# Fitting a nanobody to a loop-rich site on a YbhB/YbcL family protein

A surface built mostly from loops poses a mixed chemical problem. At this site, prolines and aromatic rings lie among small polar residues, charged side chains and backbone amides, so a binder must cover nonpolar surface while replacing the hydrogen bonds that polar groups make with water. The target is a YbhB/YbcL family Raf kinase inhibitor-like protein from a Deltaproteobacteria bacterium, and the binder is a nanobody of 124 residues.

Target sequence: MNLTCSRARRLAAITAITGFAGLAGQAAAFTLSSPAFEPGGTIPQKHTCDGSATARERHAADTNAGVSPALVWRDSPSATKAFALVVDDPDTPTGSYVYWVLYDIPASQTSLSEGVARSEELPDGSKQGRNDFRNPFYQGPCPPRGDPLHRFVFTLYALAAPLDLPPAATKTAVMQAINRHKLGKAELIGQYGR

Starting nanobody: QVQLQESGGGLVQAGGSLRLSCATSTHTSRVYALAWFRQAPGKEREFVAVLMEYFGFTDYANSVKNRFTISRDNAKNTVYLQMNSLKPEDTAVYYCAADEDFKDWDSPSSYANWGQGTQVTVSS

Here is the predicted structure of the unmutated complex.
């Protein structure tokens, strides 16, 4: 009586059910990239203090600002109502020095063009906060000559609501508001040394 | 700990110039914020200028912009404040300050290291 072959066919149906459960966990990750540099790669000079350095351009708070890089993101959380971007150098003596604060980027956007204007408020309704140089705009990387390469961490936060802060808000106020509203974040790291 | 000693204060007529010096006790690394503050009688100590050599950054109080210049001579461990076009309202005790905190450079509470001060008097 050959009963062993008919029992093996019933175990195959259980394997098919296990395979179906695996498809529910494959959500795309929220990612940030730049056409200007690869993740972990070198930030091009045009986006740094060395890209716009003339004697006159080194004067006052505008000196060594550089042109902001283009950024592209995708697969933000579906509940996203706005974005915020913070750029910092974690390789300073204080462990963090903020170079750019941008908030209330419209939820419809998936990119920033290169060269965001040096203005507290932008045409799309987004706003720039004060970086650690007290400027409401992008500051280009300018690590000391002879230091090891510094990392520059671009962190894009997806927000459940606009921060609704005035233009040129302090970094502290912006970060506190981000922490109350964030749904997730995406990071891009570039490096620069001189 | 950095020790600081100001000099170069004195009496000057309006429109004149002075250069203040701040000798540091040792090689302060370029990781220090080096600042000048001033205090007029009966007033709070107020920010004048900062040098954060680490970032290649300087900043000034609006009341002194384009008249005052902060600079450093690393060979002499000395920070300078060049004060031009002086006004009677510039009359104060001027203090040199240093700290590693680069974020709140215009607040006196951010600075752990202070000099004794030097008097600047601008006559009308």
């Amino acid at each position: 009586m050959n009963l062993t072959c008919s029992r093996a066919r019933r175990l195959a149906a259980i394997t098919a059910i296990t395979g179906f459960a695996g498809l529910a966990g494959q959500a795309a990750a929220f990612t940030l990239s730049s056409p200007a540099f690869e993740p972990g790669g070198t930030i091009p000079q045009k986006h740094t203090c060395d890209g716009s350095a003339t004697a006159r351009e080194r004067h006052a708070a505008d000196t060594n600002a550089g042109v902001s890089p283009a950024l592209v993101w995708r697969d933000s959380p579906s509940a996203t109502k706005a974005f915020a971007l913070v750029v910092d150098d974690p390789d300073t003596p204080t462990g963090s020095y903020v170079y750019w604060v941008l908030y209330d980027i419209p939820a419809s956007q998936t990119s920033l063009s290169e060269g965001v204007a040096r203005s507290e408020e932008l045409p799309d309704g987004s706003k720039q906060g004060r970086n650690d140089f007290r400027n409401p705009f992008y500051q280009g990387p300018c690590p000391p000559r002879g230091d090891p390469l510094h990392r520059f961490v671009f962190t894009l936060y997806a927000l459940a609501a606009p921060l609704d802060l005035p233009p040129a808000a302090t970094k502290t106020a912006v970060m506190q508001a981000i922490n109350r509203h964030k749904l997730g974040k995406a990071e891009l790291i570039g490096q620069y040394g001189r | 700990q950095v020790q600081l000693q100001e000099s170069g204060g004195g009496l000057v007529q309006a429109g004149g110039s002075l250069r203040l010096s701040c000798a540091t006790s040792t090689h302060t690394s370029r990781v220090y914020a080096l600042a000048w503050f001033r205090q007029a009688p009966g007033k709070e100590r107020e920010f004048v200028a900062v040098l954060m050599e680490y970032f290649g950054f300087t900043d000034y109080a609006n009341s002194v912009k384009n008249r005052f210049t902060i600079s450093r001579d690393n060979a002499k461990n000395t920070v300078y404040l060049q004060m031009n076009s002086l006004k009677p309202e510039d009359t104060a005790v001027y203090y040199c300050a240093a700290d590693e905190d680069f974020k709140d450079w215009d607040s006196p509470s951010s600075y752990a290291n202070w000099g004794q001060g030097t008097q600047v008097t601008v006559s009308s």

Every structure and every judgement of binding here is computed rather than measured. Numbering is sequential along each chain and follows no antibody scheme. Each trial mutates the best design so far, called the parent, and is compared with it. The first parent is the starting nanobody, which cannot be placed on the target with confidence.

## 1. F55M

For F55M, in the binder's CDR2 loop, the predicted outcome is a loss of affinity. A flexible thioether replaces a flat aromatic ring. Neither design has a reliable binding mode, so contacts cannot explain the difference, and F55 stays.

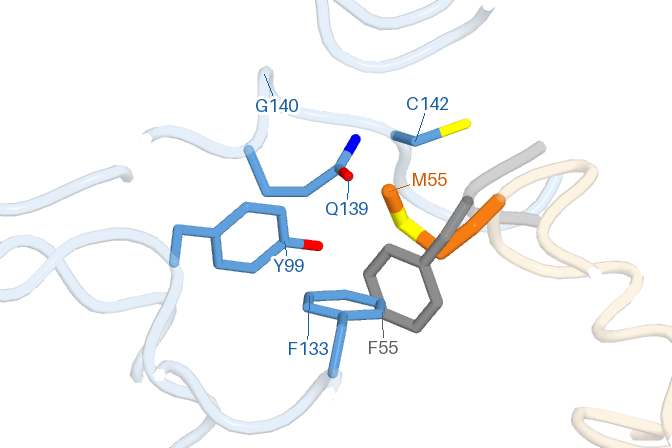
F55M is shown near target Y99, F133 and C142, with the old binder laid onto the new pose, the old side chain gray, the new one orange and target residues blue. These views use one predicted model apiece and draw its polar contacts as dashes; the text goes by what most predictions agree on, which may be fewer bonds.

## 2. Y54R+F55W

With Y54R+F55W in place, the nanobody is predicted to bind the target less well. One CDR2 ring gives way to a positive charge while its neighbour grows larger. The placement remains uncertain and the effects cannot be separated; both mutations are dropped.

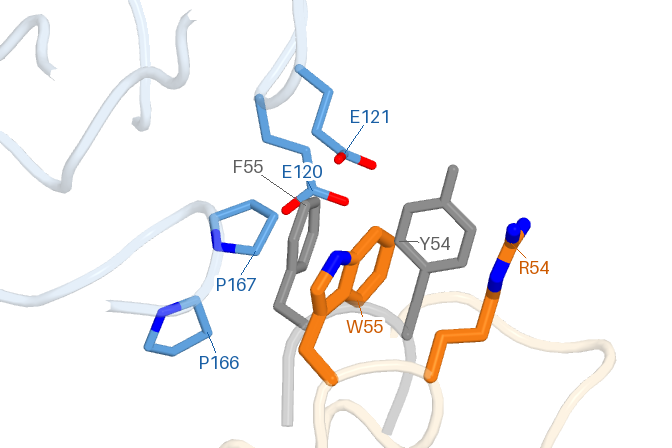
Y54R+F55W is shown with target E120, E121, P166 and P167, the old binder laid onto the new pose.

## 3. F102Y+K103G

The expectation is that F102Y+K103G weakens binding. In CDR3, the pair adds a hydroxyl to a ring and removes a long cationic side chain. Glycine may also loosen the loop, but there is no dependable complex against which to check this idea. The parent is unchanged.

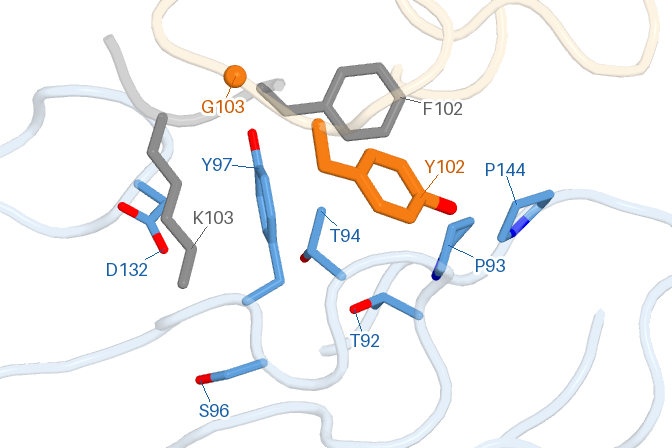
F102Y+K103G is shown with target P93, T94, S96 and Y97.

## 4. Y54T

For Y54T, the computed result is lower affinity. Threonine keeps a hydroxyl at this CDR2 position but lacks the ring and reach of tyrosine. This suggests that a hydroxyl alone is insufficient, although no contacts can be assigned. The starting nanobody remains the parent.

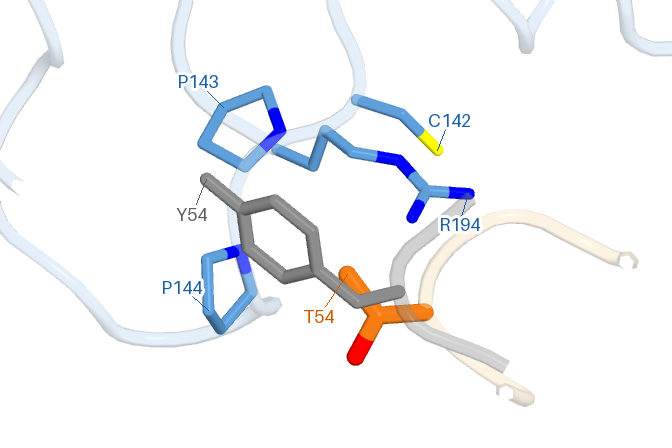
Y54T is shown with target C142, P143, P144 and R194, the old binder laid onto the new pose.

## 5. G56D

Carrying G56D, the nanobody is predicted to bind far better. It now adopts a credible pose, in which D56 of CDR2 only grazes target C142 and R194.

Such light contact does not account for so large a change. Aspartate restricts the backbone more than glycine and may organise the loop bearing binder Y54, F55 and F57. Attraction to target R194 could also contribute, though no salt bridge appears. G56D is carried forward.

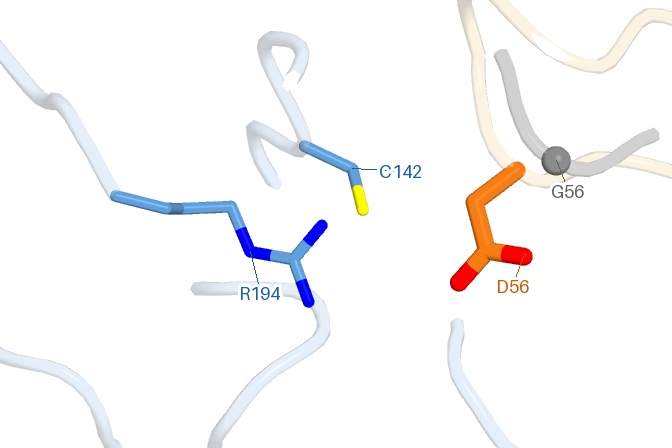
G56D is shown with target C142 and R194.

## 6. V31K

V31K is expected to strengthen binding. In CDR1, the parent's valine brushes target P93, whereas the lysine finds no lasting partner. Elsewhere, the backbone of binder K103 gains a hydrogen bond to target R134, and binder W105 gains one to target Y97. Binder M52 and D106 lose their packing against target F133 and R134, respectively.

The benefit therefore seems indirect, perhaps reflecting a shift that seats CDR3 more favourably. V31K joins G56D in the parent.

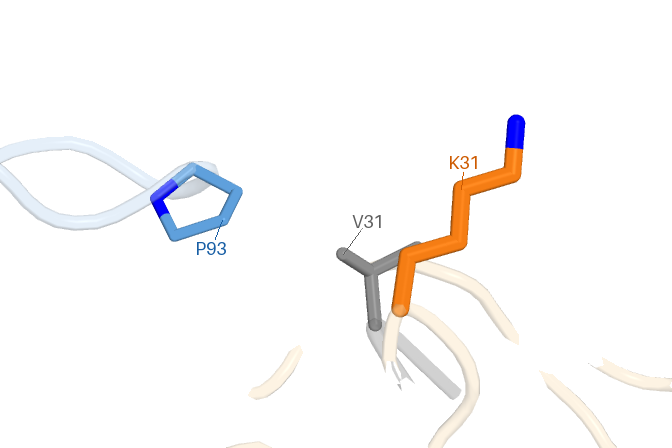
V31K is shown with target P93.

## 7. F57K

For F57K, the prediction is reduced affinity. Both side chains rest against target F133 from CDR2, but a lysine chain is probably a poorer partner for that ring than another ring is. Binder F55 also loses its packing on target T92, and new contact between binder K31 and target P93 apparently does not compensate. F57 is retained.

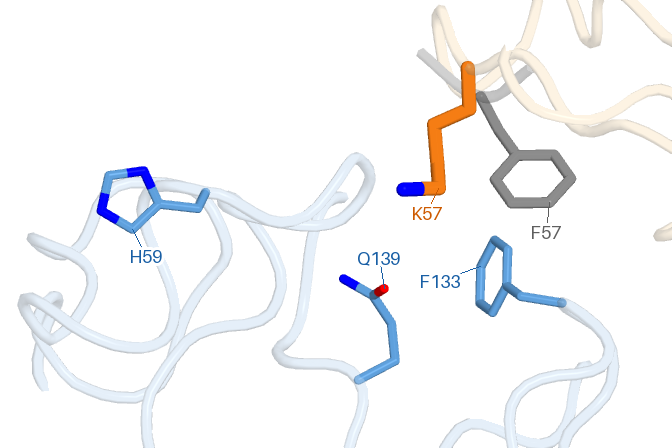
F57K is shown with target H59, F133 and Q139.

## 8. K103S

With K103S, the modelled nanobody binds more weakly. In the parent, this CDR3 lysine lies along target T94 and Y97, hydrogen-bonds to the backbone of target S96, and uses its own backbone to bond to target R134. Serine loses these bonds and only skims T94 and Y97.

The mutation does remove a positive charge near target K171. It also brings a backbone hydrogen bond from binder F102 to target T94 and a salt bridge between binder D104 and target R134. The reach of lysine appears to be worth more than these gains, and K103 stays.

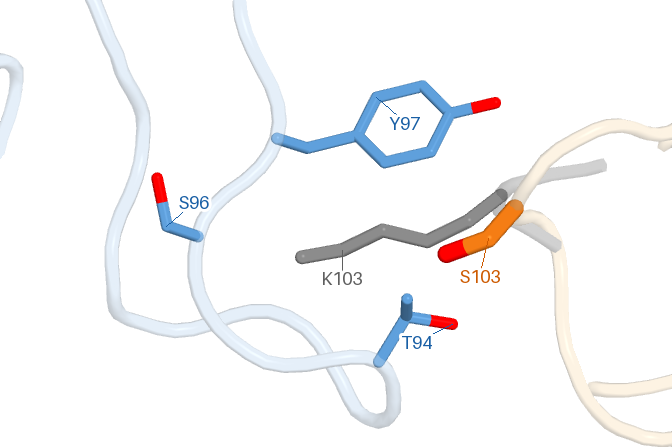
K103S is shown with target T94, S96 and Y97.

## 9. R30N+F102M

The calculations suggest that R30N+F102M strengthens binding. In CDR1, R30 leans on target P144, while N30 has no persistent contact. In CDR3, M102 gives up the phenylalanine's packing against target T94 and Y97, but its backbone keeps a hydrogen bond to Y97 and adds one to T94.

Other binder residues adjust: K31 now packs against target P93, Y54 against target H150, and D101 hydrogen-bonds to target T94. Binder K103 is also no longer close to the like charge of target K171. A more pliable side chain at 102 may let CDR3 settle, but neither mutation is tested alone, so the credit belongs to the pair. Both enter the parent.

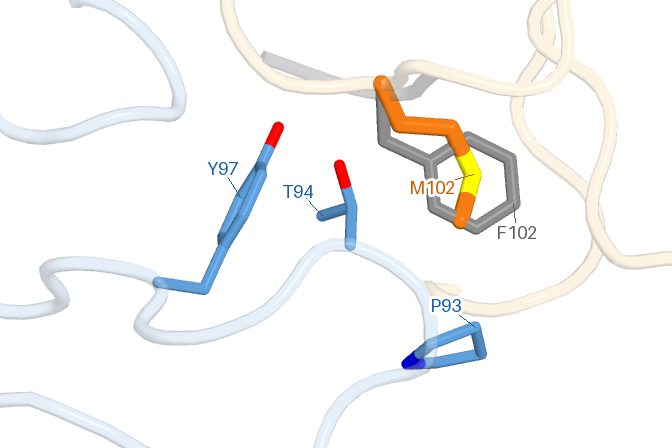
F102M is shown with target P93, T94 and Y97.

## 10. Y54L+D104Y

For Y54L+D104Y, the predicted outcome is a large loss of affinity. The parent's Y54 nestles against target P93, P144 and H150 and hydrogen-bonds to target D147 and H150, while binder D104 in CDR3 makes only glancing contact with target R134. The variant has no reliable pose.

Leucine cannot supply the tyrosine's hydrogen bonds, making it the likelier cause, although added bulk and lost charge at 104 may matter too. Neither mutation is kept.

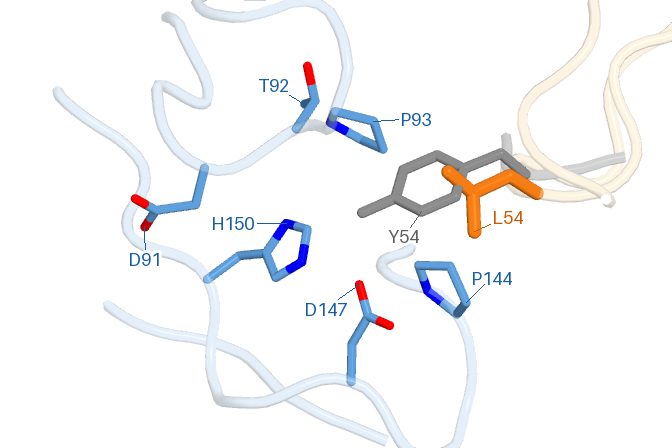
Y54L is shown with target P93, P144, D147 and H150, the variant laid onto the parent's pose.

## 11. S29D

With S29D in place, the nanobody is predicted to bind about as well as its parent. Neither serine nor aspartate engages the target steadily from this CDR1 position, so the new charge presumably remains in water. The parent keeps S29.

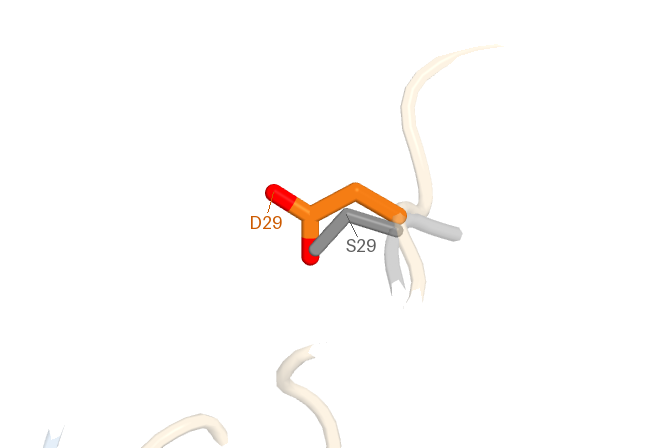
S29D is shown, with no target residue close enough to draw.

## 12. F55Y+K103R

F55Y+K103R is expected to weaken binding. Binder Y55 preserves the phenylalanine's packing against target T92, Y97 and F133 and adds a hydrogen bond to T92. Binder R103 retains most of the lysine's contacts but loses the bond to the backbone of target S96. The bond from binder D101 to target T94 also disappears.

The broad guanidinium group may fit this target loop less well than a compact ammonium group, or the new hydroxyl may be costly to remove from water. The trial cannot distinguish these explanations, and the pair is set aside.

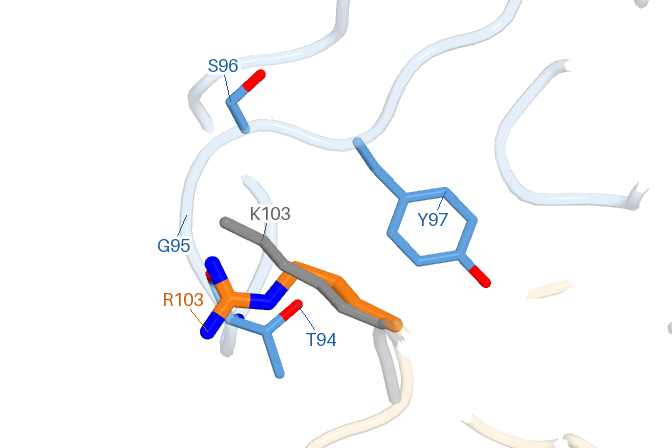
K103R is shown with target T94, G95, S96 and Y97.

## 13. Y54M+D59L

For Y54M+D59L, the computed affinity falls sharply. The variant, altered twice in CDR2, can no longer be positioned with confidence. Methionine lacks both the ring that meets target P93, P144 and H150 and the hydroxyl suited to D147 and H150. Binder D59 has only marginal contact with target F133, so suspicion falls mainly on position 54, without clearing D59L. The parent stands.

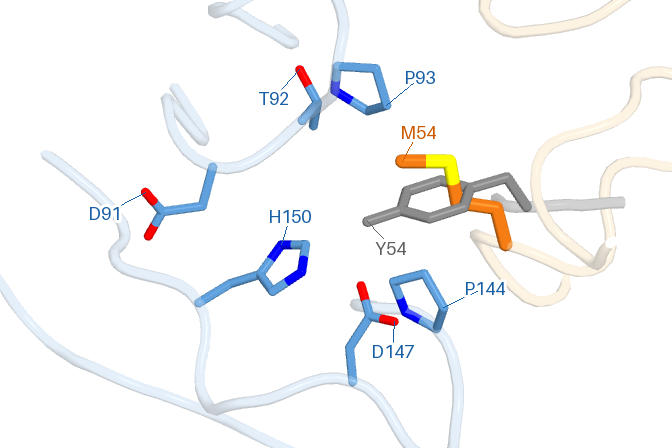
Y54M is shown with target P93, P144, D147 and H150.

## 14. Y54N

With Y54N alone, the nanobody is predicted to bind far worse. Replacing the tyrosine is by itself enough to leave the pose uncertain. Asparagine can form hydrogen bonds, but it is probably too short to reach target D147 and H150 while covering the nearby prolines. Together with the other replacements, this points to a need for both ring and polar tip. Y54 is retained.

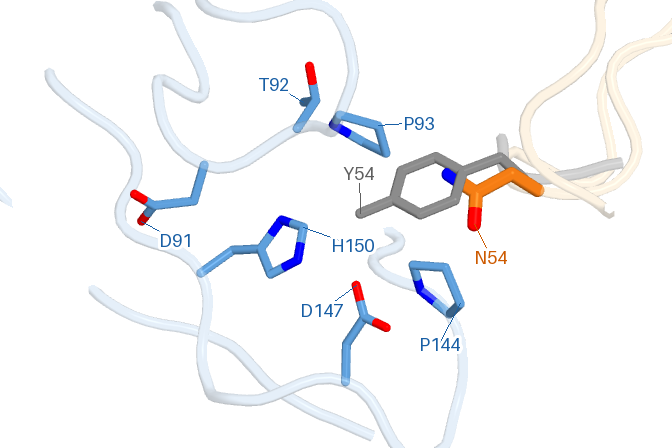
Y54N is shown with target P93, P144, D147 and H150, the variant laid onto the parent's pose.

## 15. T28L

The expectation is that T28L leaves binding essentially unchanged. Neither residue holds a stable target contact from this part of CDR1, so the larger hydrophobic side chain seems to have nothing to cover. The mutation is not adopted.

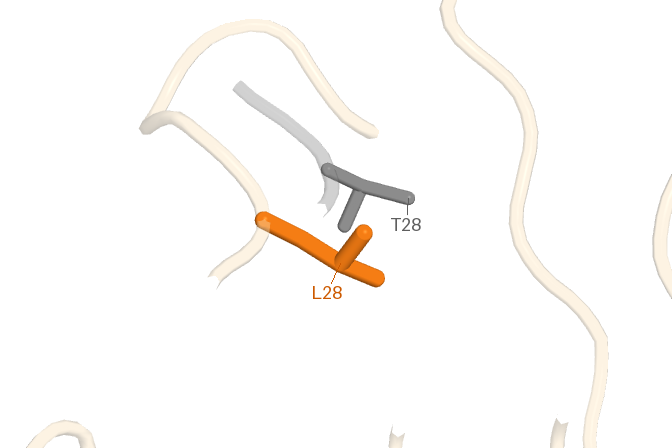
T28L is shown, with no target residue near enough to draw.

## 16. F55P

For F55P, the prediction is a severe loss of affinity. The parent's ring sits against target T92, Y97 and F133, whereas the proline variant has no trustworthy placement. Proline removes the aromatic surface, eliminates a backbone amide hydrogen and constrains the loop, any of which could disrupt CDR2. F55 stays.

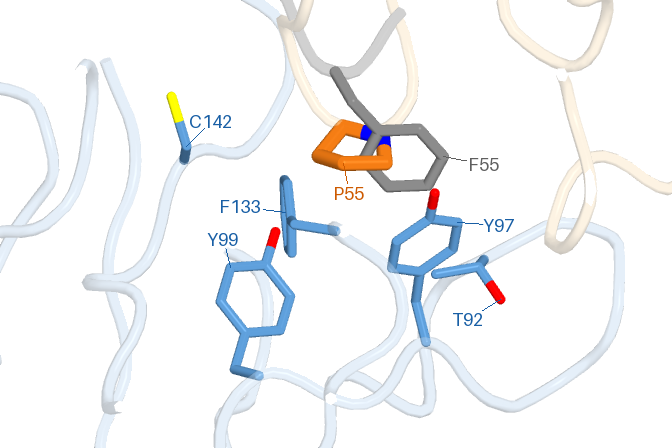
F55P is shown with target T92, Y97, Y99 and F133.

## 17. F57Y

Bearing F57Y, the nanobody is modelled as binding less well. The parent's F57 contacts target T63 and F133. Tyrosine still packs against F133 and adds hydrogen bonds to its backbone and to target N135, while binder M52 regains contact with F133. However, the T63 contact is lost, as is the backbone hydrogen bond from binder K103 to target R134.

Satisfying the hydroxyl may shift the binder at the expense of CDR3, and the new bonds may do little more than replace bonds to water. The parent is kept.

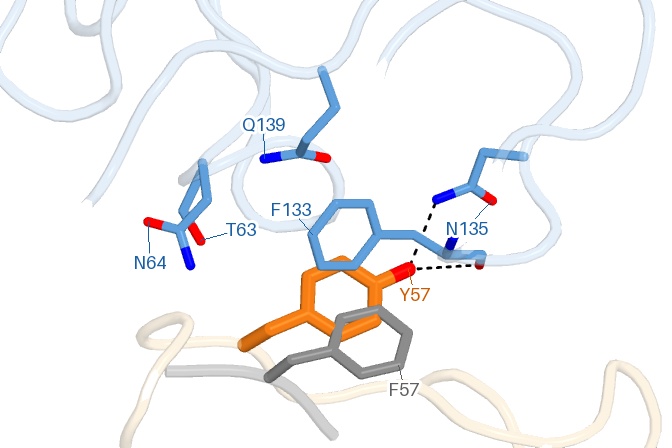
F57Y is shown with target T63, F133 and N135.

## The resulting design

The best design overall is G56D+V31K+R30N+F102M, the parent since trial 9. It is predicted to bind far better than the starting nanobody, and its interface is modelled with confidence.

Final sequence: QVQLQESGGGLVQAGGSLRLSCATSTHTSNKYALAWFRQAPGKEREFVAVLMEYFDFTDYANSVKNRFTISRDNAKNTVYLQMNSLKPEDTAVYYCAADEDMKDWDSPSSYANWGQGTQVTVSS

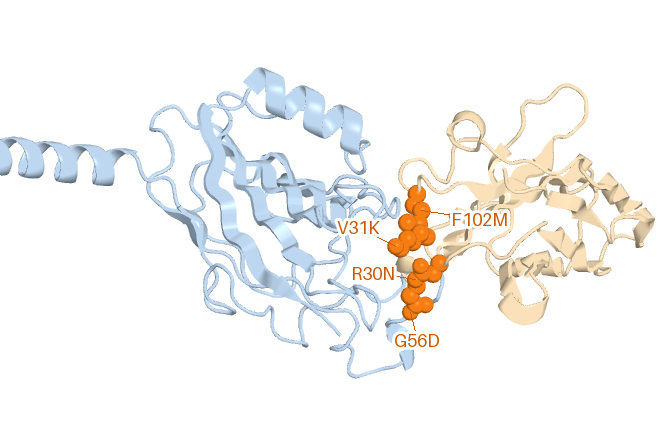
The whole final complex is shown with the target pale blue, the binder pale orange and the side chains that differ from the start as orange spheres.

## What this target wants from a binder

The predictions favour an aromatic CDR2. Binder position 54 calls for tyrosine, which packs against target P93, P144 and H150 and hydrogen-bonds to D147 and H150. Phenylalanine is preferred at 55, against target T92, Y97 and F133, and at 57, against target T63 and F133. Between them, aspartate at 56 is strongly favoured over glycine despite making little contact.

In CDR3, the favoured arrangement is rich in hydrogen bonds. Binder D101 bonds to target T94, the backbone of M102 to target T94 and Y97, and the long lysine at 103 to the target backbone at T94 and S96. Binder W105 rests against target F133 and R134 and bonds to target Y97 and the D132 backbone, while binder D106 forms a salt bridge with target R134. Alternatives at 101, 105 and 106 are untested, and M102 is supported only together with N30. CDR1 is more peripheral: lysine is preferred to valine at 31, beside target P93, and the mutations at 28 and 29 make little difference.

The predictions argue most strongly against replacing Y54 or putting proline at 55, and also against shortening K103 or placing lysine or tyrosine at 57. An added hydrogen bond is not sufficient reason to accept a mutation here, since designs that gain one while giving up established contacts can still lose predicted affinity.